Scientist: The target is a CdiI immunity protein domain-containing protein from Paenibacillus: MEYKKKISLYKLDVEGELNVSPFEYLDTFAIRSELHRSRDQLKQCDLQLIQYCDQQLLNRIEEFYSYIAEIYSFNDSKKPLEEWWWHLDRVVAGELIVELDK

The starting nanobody, numbered sequentially rather than by an antibody scheme, is: QVQLQESGGGLVQAGGSLRLSCTTSGRTSTLAVLSWFRQAPGEEREFVGAIYWGDGSTDYADSVKGRFTISRDNAKNTFYLQMNSLKTEDTAVYYCAAGFNDNPTKDDFYAYWGQGTQVTVSS

Structure prediction before any mutation:
């Protein structure tokens, strides 16, 4: 439905300070997964904005990992590895390489 | 955001059966697990059982195995807890909870909770 609103919510969270409940970021990752599943329906400008947000998350990956890991067991995640935001433990460890260039 | 609402609680005789429902709404597509917890007065909340969103597999606390069954109806966005062979020690407020973690037993890992429904088992 409203992809621009979903992208705006993701952008707000990855650019902001970590001063809200860690559960909010699990909701944000759910939004990111929905955007991934709908990626063939998105405009190029929306895909570029999502890539920008992904880069902001990756730039602060250790900070987000540490905060979210308090209430999320990344090592137990059964979500697809292509949805790397559910596997921040592997991203931080260098075991999962995230490629943002298409 | 996900909303959960329990229903179906009530008074039942020991040995009887009761079915609880948990209706879900909102963004459920990336949730990993729906679980039932229960809490008796003066006690800590305890895990009852879980159903995994992906493959529909289930897991149960030892105290309820063989007596309780969790199922779902995707058309109604509803999960059920079928409770058979009820005992007085099953008396509690029952809660459904949903979360993103694939480890179902810790209540600290659940983002979303229903308000609870009372089940009373009389002898």
């Amino acid at each position: 439905m409203e992809y621009k609103k979903k992208i705006s919510l993701y952008k707000l969270d990855v650019e902001g300070e970590l001063n809200v409940s860690p559960f909010e970021y699990l909701d944000t990752f759910a939004i990111r997964s929905e955007l991934h599943r709908s990626r063939d329906q998105l405009k190029q400008c929306d895909l570029q904005l999502i890539q920008y947000c992904d880069q902001q998350l990756l730039n602060r990956i250790e900070e987000f990992y540490s905060y979210i890991a308090e209430i999320y067991s990344f090592n137990d995640s059964k979500k697809p590895l292509e949805e790397w935001w559910w596997h921040l433990d592997r991203v931080v460890a260098g075991e999962l390489i995230v490629e943002l260039d298409k | 955001q996900v909303q959960l609402q329990e229903s179906g609680g009530g008074l039942v005789q020991a040995g009887g059966s009761l079915r609880l429902s948990c209706t879900t709404s909102g963004r459920t597509s990336t949730l990993a697990v729906l679980s039932w917890f229960r809490q008796a007065p003066g006690e800590e909340r305890e895990f009852v059982g879980a159903i995994y969103w992906g493959d529909g597999s289930t897991d149960y606390a030892d105290s309820v195995k063989g007596r309780f069954t969790i199922s779902r109806d995707n058309a109604k966005n509803t999960f059920y807890l079928q409770m058979n062979s009820l005992k007085t020690e099953d008396t509690a407020v029952y809660y459904c909870a949903a979360g993103f973690n694939d480890n179902p037993t810790k209540d600290d890992f659940y983002a979303y909770w229903g308000q609870g429904t009372q089940v009373t088992v009389s002898s």

Colleague: All the structures and binding effects we discuss are computed predictions, not experimental measurements.

Scientist: The binder's Asp102, in CDR3, rests against target Lys78 and hydrogen-bonds to its backbone. What is the net effect on binding of threonine in place of Asp102?

Colleague: A predicted net loss, so the starting nanobody remains the parent sequence, the one we build on. The variant has no reliable placement on the target. Threonine's lack of charge or its branched shape may suit this lysine-bearing target loop poorly.

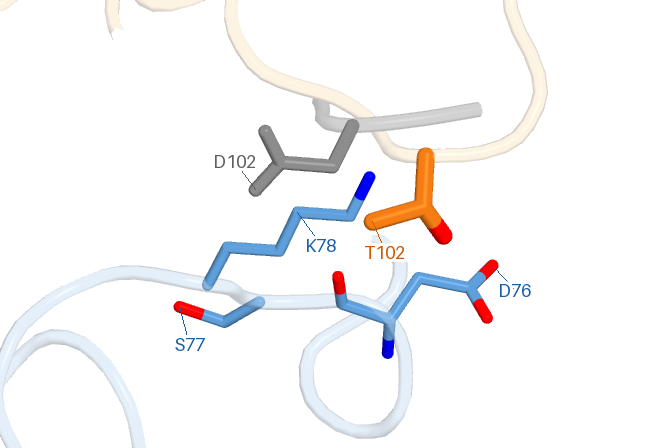
Threonine in place of Asp102, overlaid on the parent's pose near target Asp76, Ser77 and Lys78, with the old side chain gray, the new one orange and target residues blue. Only one of the repeated predictions is pictured each time, with dashes for its possible hydrogen bonds; only those that persist from model to model count as bonds in the text.

Scientist: Next door, the binder's Asn101 hydrogen-bonds to the target backbone at Ile71 and Ser73 and leans on Tyr72. Is serine in place of Asn101 an improvement or a regression?

Colleague: A predicted regression, with no dependable bound structure. Serine can form hydrogen bonds, but is probably too short to stand in for the amide.

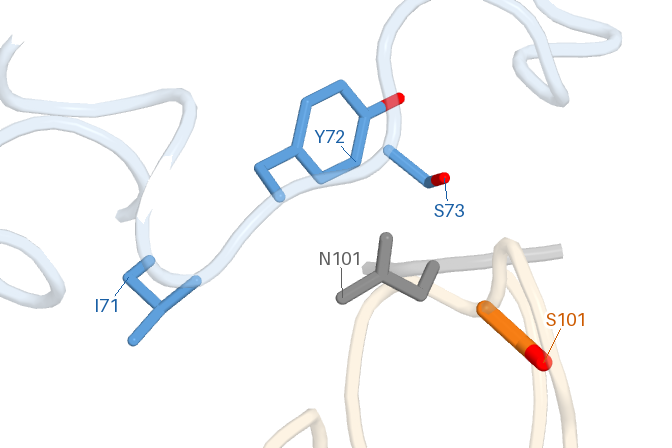
Serine in place of Asn101, overlaid on the parent's pose beside target Ile71, Tyr72 and Ser73.

Scientist: Against that same stretch of backbone, is the effect on affinity of valine in place of Asn101 positive, negative or null?

Colleague: Negative, by prediction, and the binding geometry is uncertain. Valine's side chain cannot hydrogen-bond, which likely leaves those backbone groups without a partner.

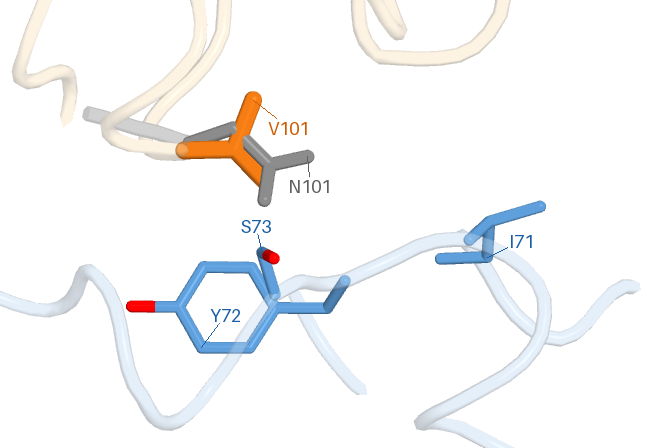
Valine in place of Asn101, superimposed on the parent's pose with target Ile71, Tyr72 and Ser73.

Scientist: In CDR2, Tyr52 only grazes target Lys78. Is tryptophan in place of Tyr52 harmful or helpful to the complex?

Colleague: Helpful, as modelled, and this design becomes the parent sequence. Tryptophan also just brushes Lys78, so the contacts don't explain the gain.

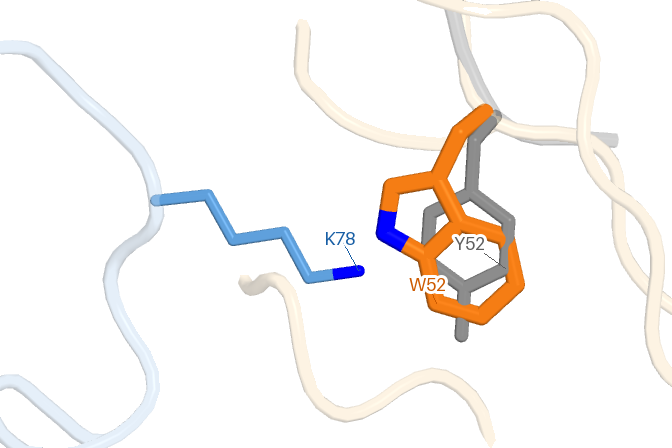
Tryptophan in place of Tyr52, near target Lys78.

Scientist: Thr30, in CDR1, sits against target Ala30, and its backbone hydrogen-bonds to target Lys79. What is the net effect of tryptophan in place of Thr30?

Colleague: A large loss in predicted binding, with no trustworthy arrangement of the complex. There may be too little room against the target helix for such a big ring.

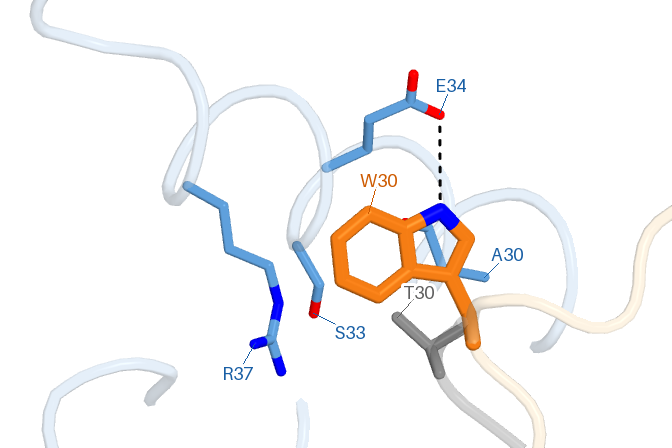
Tryptophan in place of Thr30, with target Ala30, Ser33, Glu34 and Arg37.

Scientist: Phe100, in CDR3, nestles among target Leu26, Ala30, Tyr72 and Trp86. Does valine in place of Phe100 improve binding or set it back?

Colleague: It is a large predicted setback, and no clear binding mode emerges. Valine is hydrophobic, but probably too small to span the patch that the ring covers.

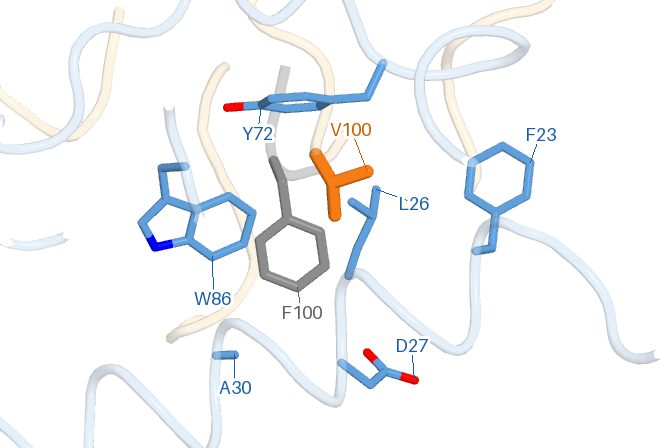
Valine in place of Phe100, among target Leu26, Ala30, Tyr72 and Trp86.

Scientist: In that same hydrophobic patch, is the effect of tryptophan in place of Phe100 positive, negative or null?

Colleague: Strongly negative for computed affinity, leaving the nanobody's position in doubt. Being aromatic seems insufficient, and the double ring may be too wide for the space.

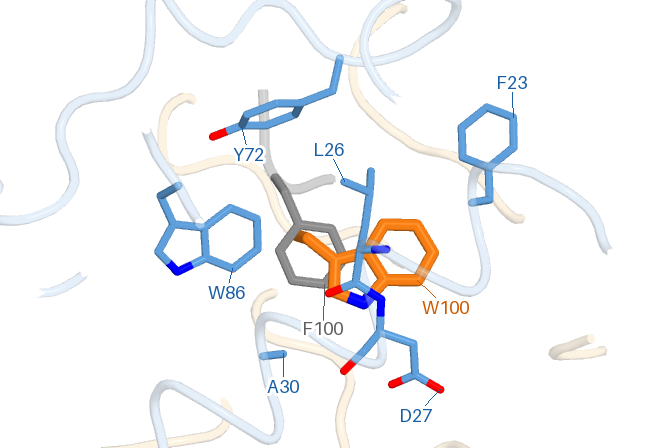
Tryptophan in place of Phe100, among target Leu26, Ala30, Tyr72 and Trp86.

Scientist: And does tyrosine in place of Phe100, facing those same residues, harm or help the complex?

Colleague: It helps greatly in the predictions, and joins Trp52 in the parent sequence. Tyr100 keeps the contacts with target Leu26, Ala30 and Trp86, though not Tyr72. It also lies against target Asp27 and hydrogen-bonds to it, while its backbone bonds to target Lys79.

Elsewhere, the binder's Asp102 gains a salt bridge to Lys79 and stops resting on target Asp76, and the binder's Thr30 loses its backbone bond to Lys79. Tyrosine likely preserves the fit of a single ring while adding a hydroxyl that the Asp27 carboxylate can use.

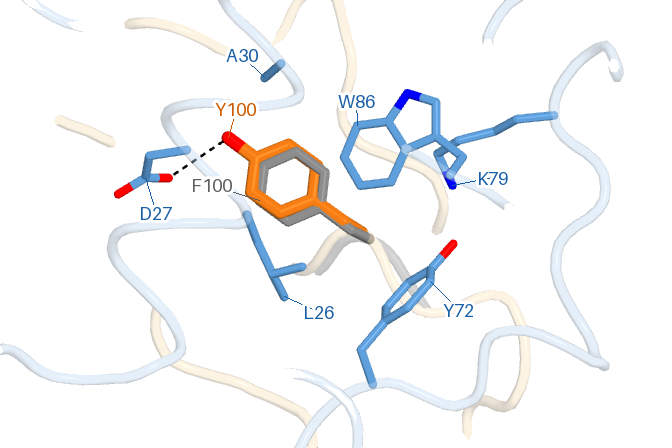
Tyrosine in place of Phe100, with target Leu26, Asp27, Ala30, Tyr72, Lys79 and Trp86.

Scientist: Asp108, in CDR3, makes only glancing contact with target Phe23 and Ile71. What is the net effect of methionine in place of Asp108?

Colleague: Essentially none on predicted binding, so the swap is not kept. Methionine skims those residues and target Glu70, while the binder's Phe109 loses contact with target Ser73. This position may be too peripheral for a hydrophobic side chain to add much.

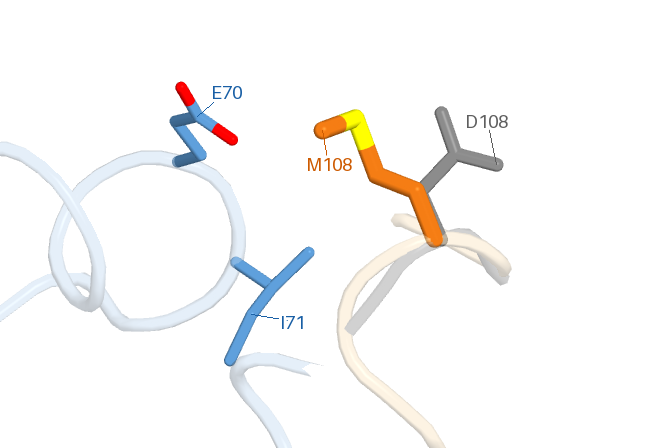
Methionine in place of Asp108, near target Glu70 and Ile71.

Scientist: The binder's Asn101 still bonds to the target backbone at Ile71 and Ser73 and touches Tyr72. With the present parent sequence, is serine in place of Asn101 an improvement or a regression?

Colleague: A large computed regression, again without a reliable structure. The binder's Trp52 and Tyr100 apparently cannot compensate for the missing amide.

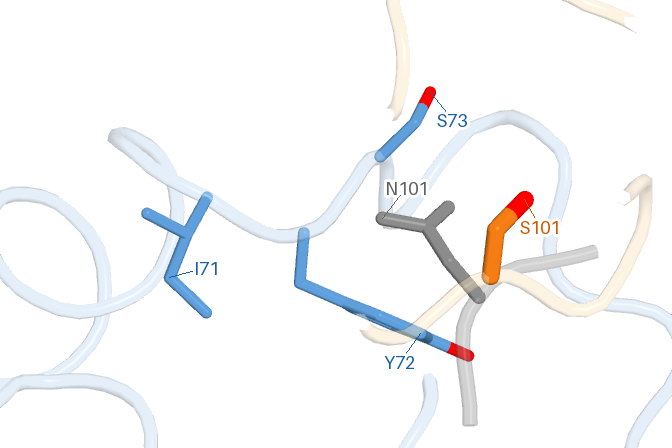
Serine in place of Asn101, beside target Ile71, Tyr72 and Ser73.

Scientist: Ser29, in CDR1, now lightly touches target Glu34 and Arg37. Is the effect of histidine in place of Ser29 positive, negative or null?

Colleague: Strongly negative for expected affinity, and the bound orientation is unclear. The ring might crowd the target helix, though serine's faint contacts don't account for so large a loss.

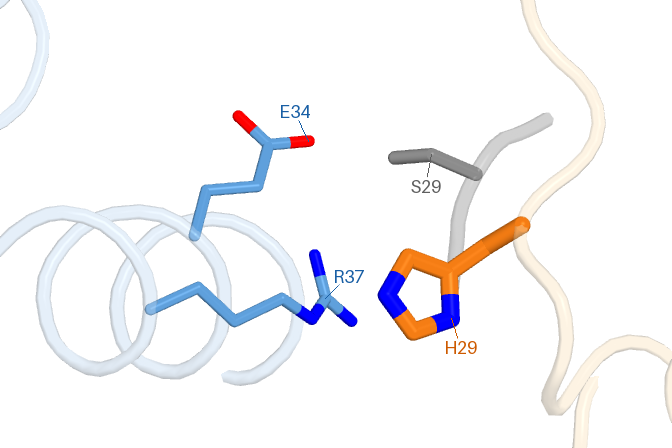
Histidine in place of Ser29, overlaid on the parent's pose near target Glu34 and Arg37.

Scientist: The binder's Asp102 now lies against target Ser77 and Lys78, bonds to the Lys78 backbone and forms a salt bridge with Lys79. Is asparagine in place of Asp102 harmful or helpful?

Colleague: Very harmful to the modelled complex. Asparagine touches target Asp76 and Lys78, but makes neither the salt bridge nor the backbone bond. The binder's Tyr100 regains target Tyr72 while losing its packing against Asp27 and its backbone bond to Lys79, which bonds to the binder's Thr30 again. The binder's Asn103 also loses a hydrogen bond to Asp76. Since asparagine is nearly the same shape as aspartate, the negative charge is probably what matters.

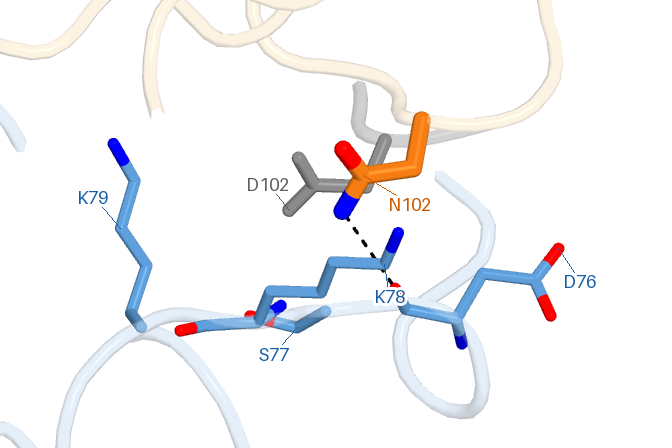
Asparagine in place of Asp102, with target Asp76, Ser77, Lys78 and Lys79.

Scientist: Back where the binder's amide meets the target backbone on either side of Tyr72, what is the net effect of isoleucine in place of Asn101?

Colleague: A large predicted loss, with no convincing fit to the target. As with valine, a branched hydrocarbon seems a poor substitute for those hydrogen bonds.

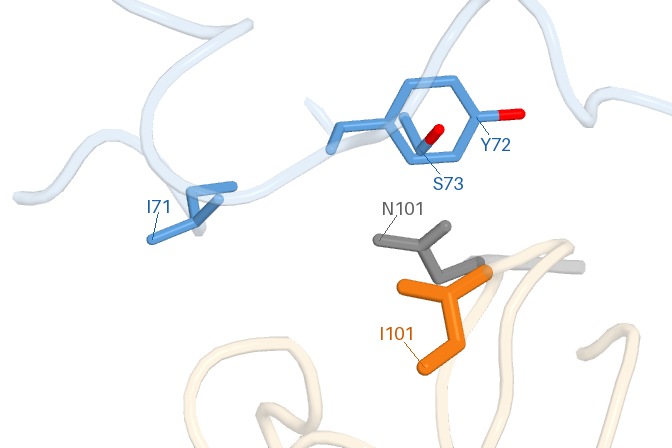
Isoleucine in place of Asn101, superimposed on the parent's pose beside target Ile71, Tyr72 and Ser73.

Scientist: Tyr110, in CDR3, just reaches target Phe23. Is arginine in place of Tyr110 an improvement or a regression?

Colleague: A large regression in predicted binding, and the complex is poorly defined. So light a contact doesn't explain that. Perhaps the ring supports the shape of CDR3, or a positive charge is unwelcome there.

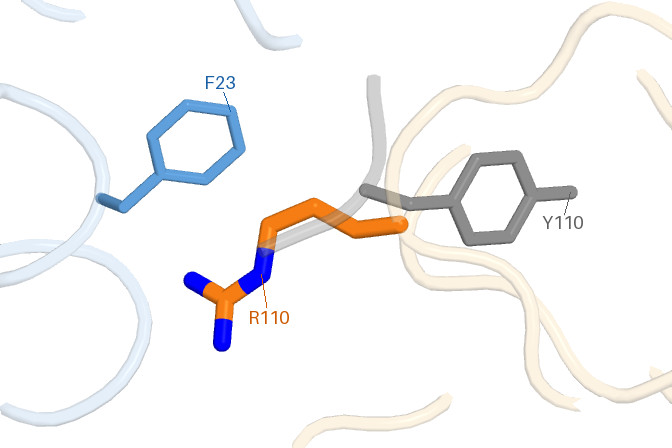
Arginine in place of Tyr110, near target Phe23.

Scientist: Its CDR3 neighbour Phe109 presses against target Ile71 and Ser73. Is the effect of leucine in place of Phe109 positive, negative or null?

Colleague: Strongly negative, as computed, with no secure placement of the nanobody. Leucine keeps the hydrophobic character, so the ring's reach or flat face is likely what is missed.

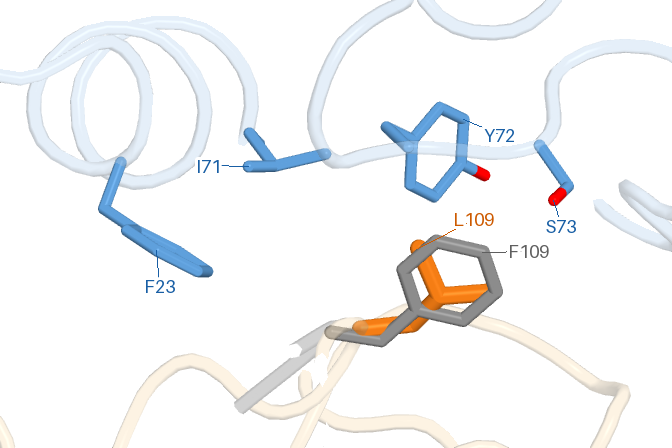
Leucine in place of Phe109, with target Phe23, Ile71, Tyr72 and Ser73.

Scientist: Where the binder's aspartate holds the target loop from Ser77 to Lys79, does tryptophan in place of Asp102 harm or help?

Colleague: It greatly harms predicted binding. Like asparagine, tryptophan rests on target Asp76 and Lys78 without the salt bridge or backbone bond, and the same changes follow at the binder's Thr30, Tyr100 and Asn103. Two such different neutral residues behaving alike points again to the lost charge.

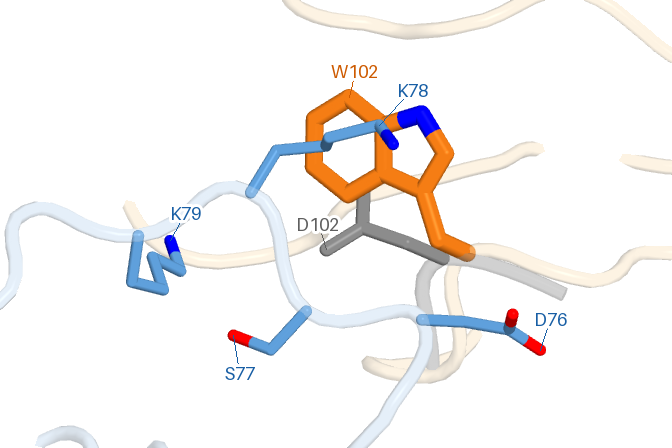
Tryptophan in place of Asp102, with target Asp76, Ser77, Lys78 and Lys79.

Scientist: In CDR1, where serine skims target Glu34 and Arg37, what is the net effect of asparagine in place of Ser29?

Colleague: A net gain in predicted binding, and the swap enters the parent sequence. Asparagine only brushes Glu34, while the binder's Asn101 loses its bond to the backbone of target Ser73 and the binder's Phe109 loses contact with that serine. These contacts offer no clear reason for the gain.

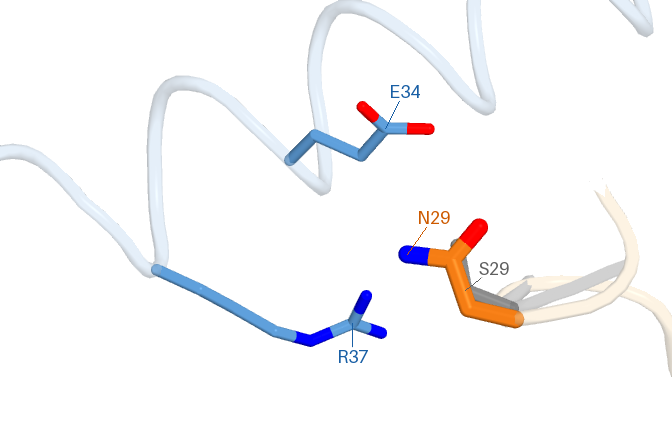
Asparagine in place of Ser29, near target Glu34 and Arg37.

Scientist: Which design ranks highest overall?

Colleague: The one with asparagine in place of Ser29, tryptophan in place of Tyr52 and tyrosine in place of Phe100. Its interface is modelled with confidence, and it is predicted to bind far better than the starting nanobody: QVQLQESGGGLVQAGGSLRLSCTTSGRTNTLAVLSWFRQAPGEEREFVGAIWWGDGSTDYADSVKGRFTISRDNAKNTFYLQMNSLKTEDTAVYYCAAGYNDNPTKDDFYAYWGQGTQVTVSS

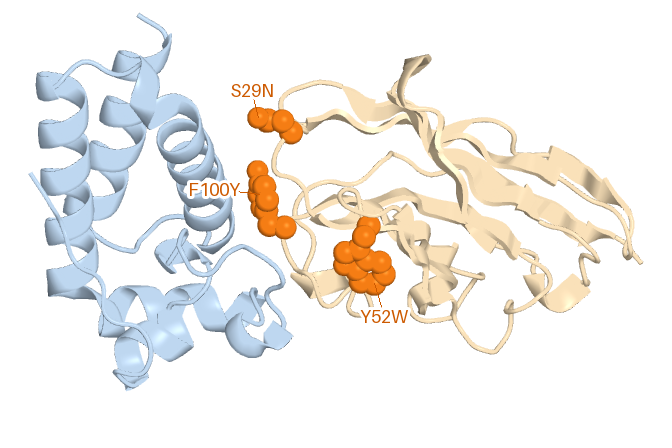
The whole final complex, with the target pale blue, the binder pale orange and the binder's Asn29, Trp52 and Tyr100 side chains as orange spheres.

Scientist: So what does this target want from a binder?

Colleague: The predictions favor an interface carried mainly by CDR3. Binder position 100 does best with tyrosine, whose ring meets target Leu26, Ala30 and Trp86 and whose hydroxyl reaches Asp27. Position 101 favors asparagine against the target backbone at Ile71, position 102 a negatively charged aspartate beside target Lys78 and Lys79, and position 109 phenylalanine against Ile71.

Around that core, the binder's Arg27 forms a salt bridge with target Glu34, its Asn103 and Tyr112 hydrogen-bond to target Asp76 and Asp27 respectively, and its Ala111 sits against target Phe23, though no swap tests these. At the edges, the predictions favor keeping the binder's Thr30 against target Ala30, and they prefer Asn29 and Trp52 for reasons the contacts leave open.

They argue against valine or tryptophan at binder position 100, serine or branched hydrocarbons at 101, and removing the charge at 102. They also disfavor bulky rings at 29 and 30, and trading the rings at 109 and 110 for leucine and arginine respectively.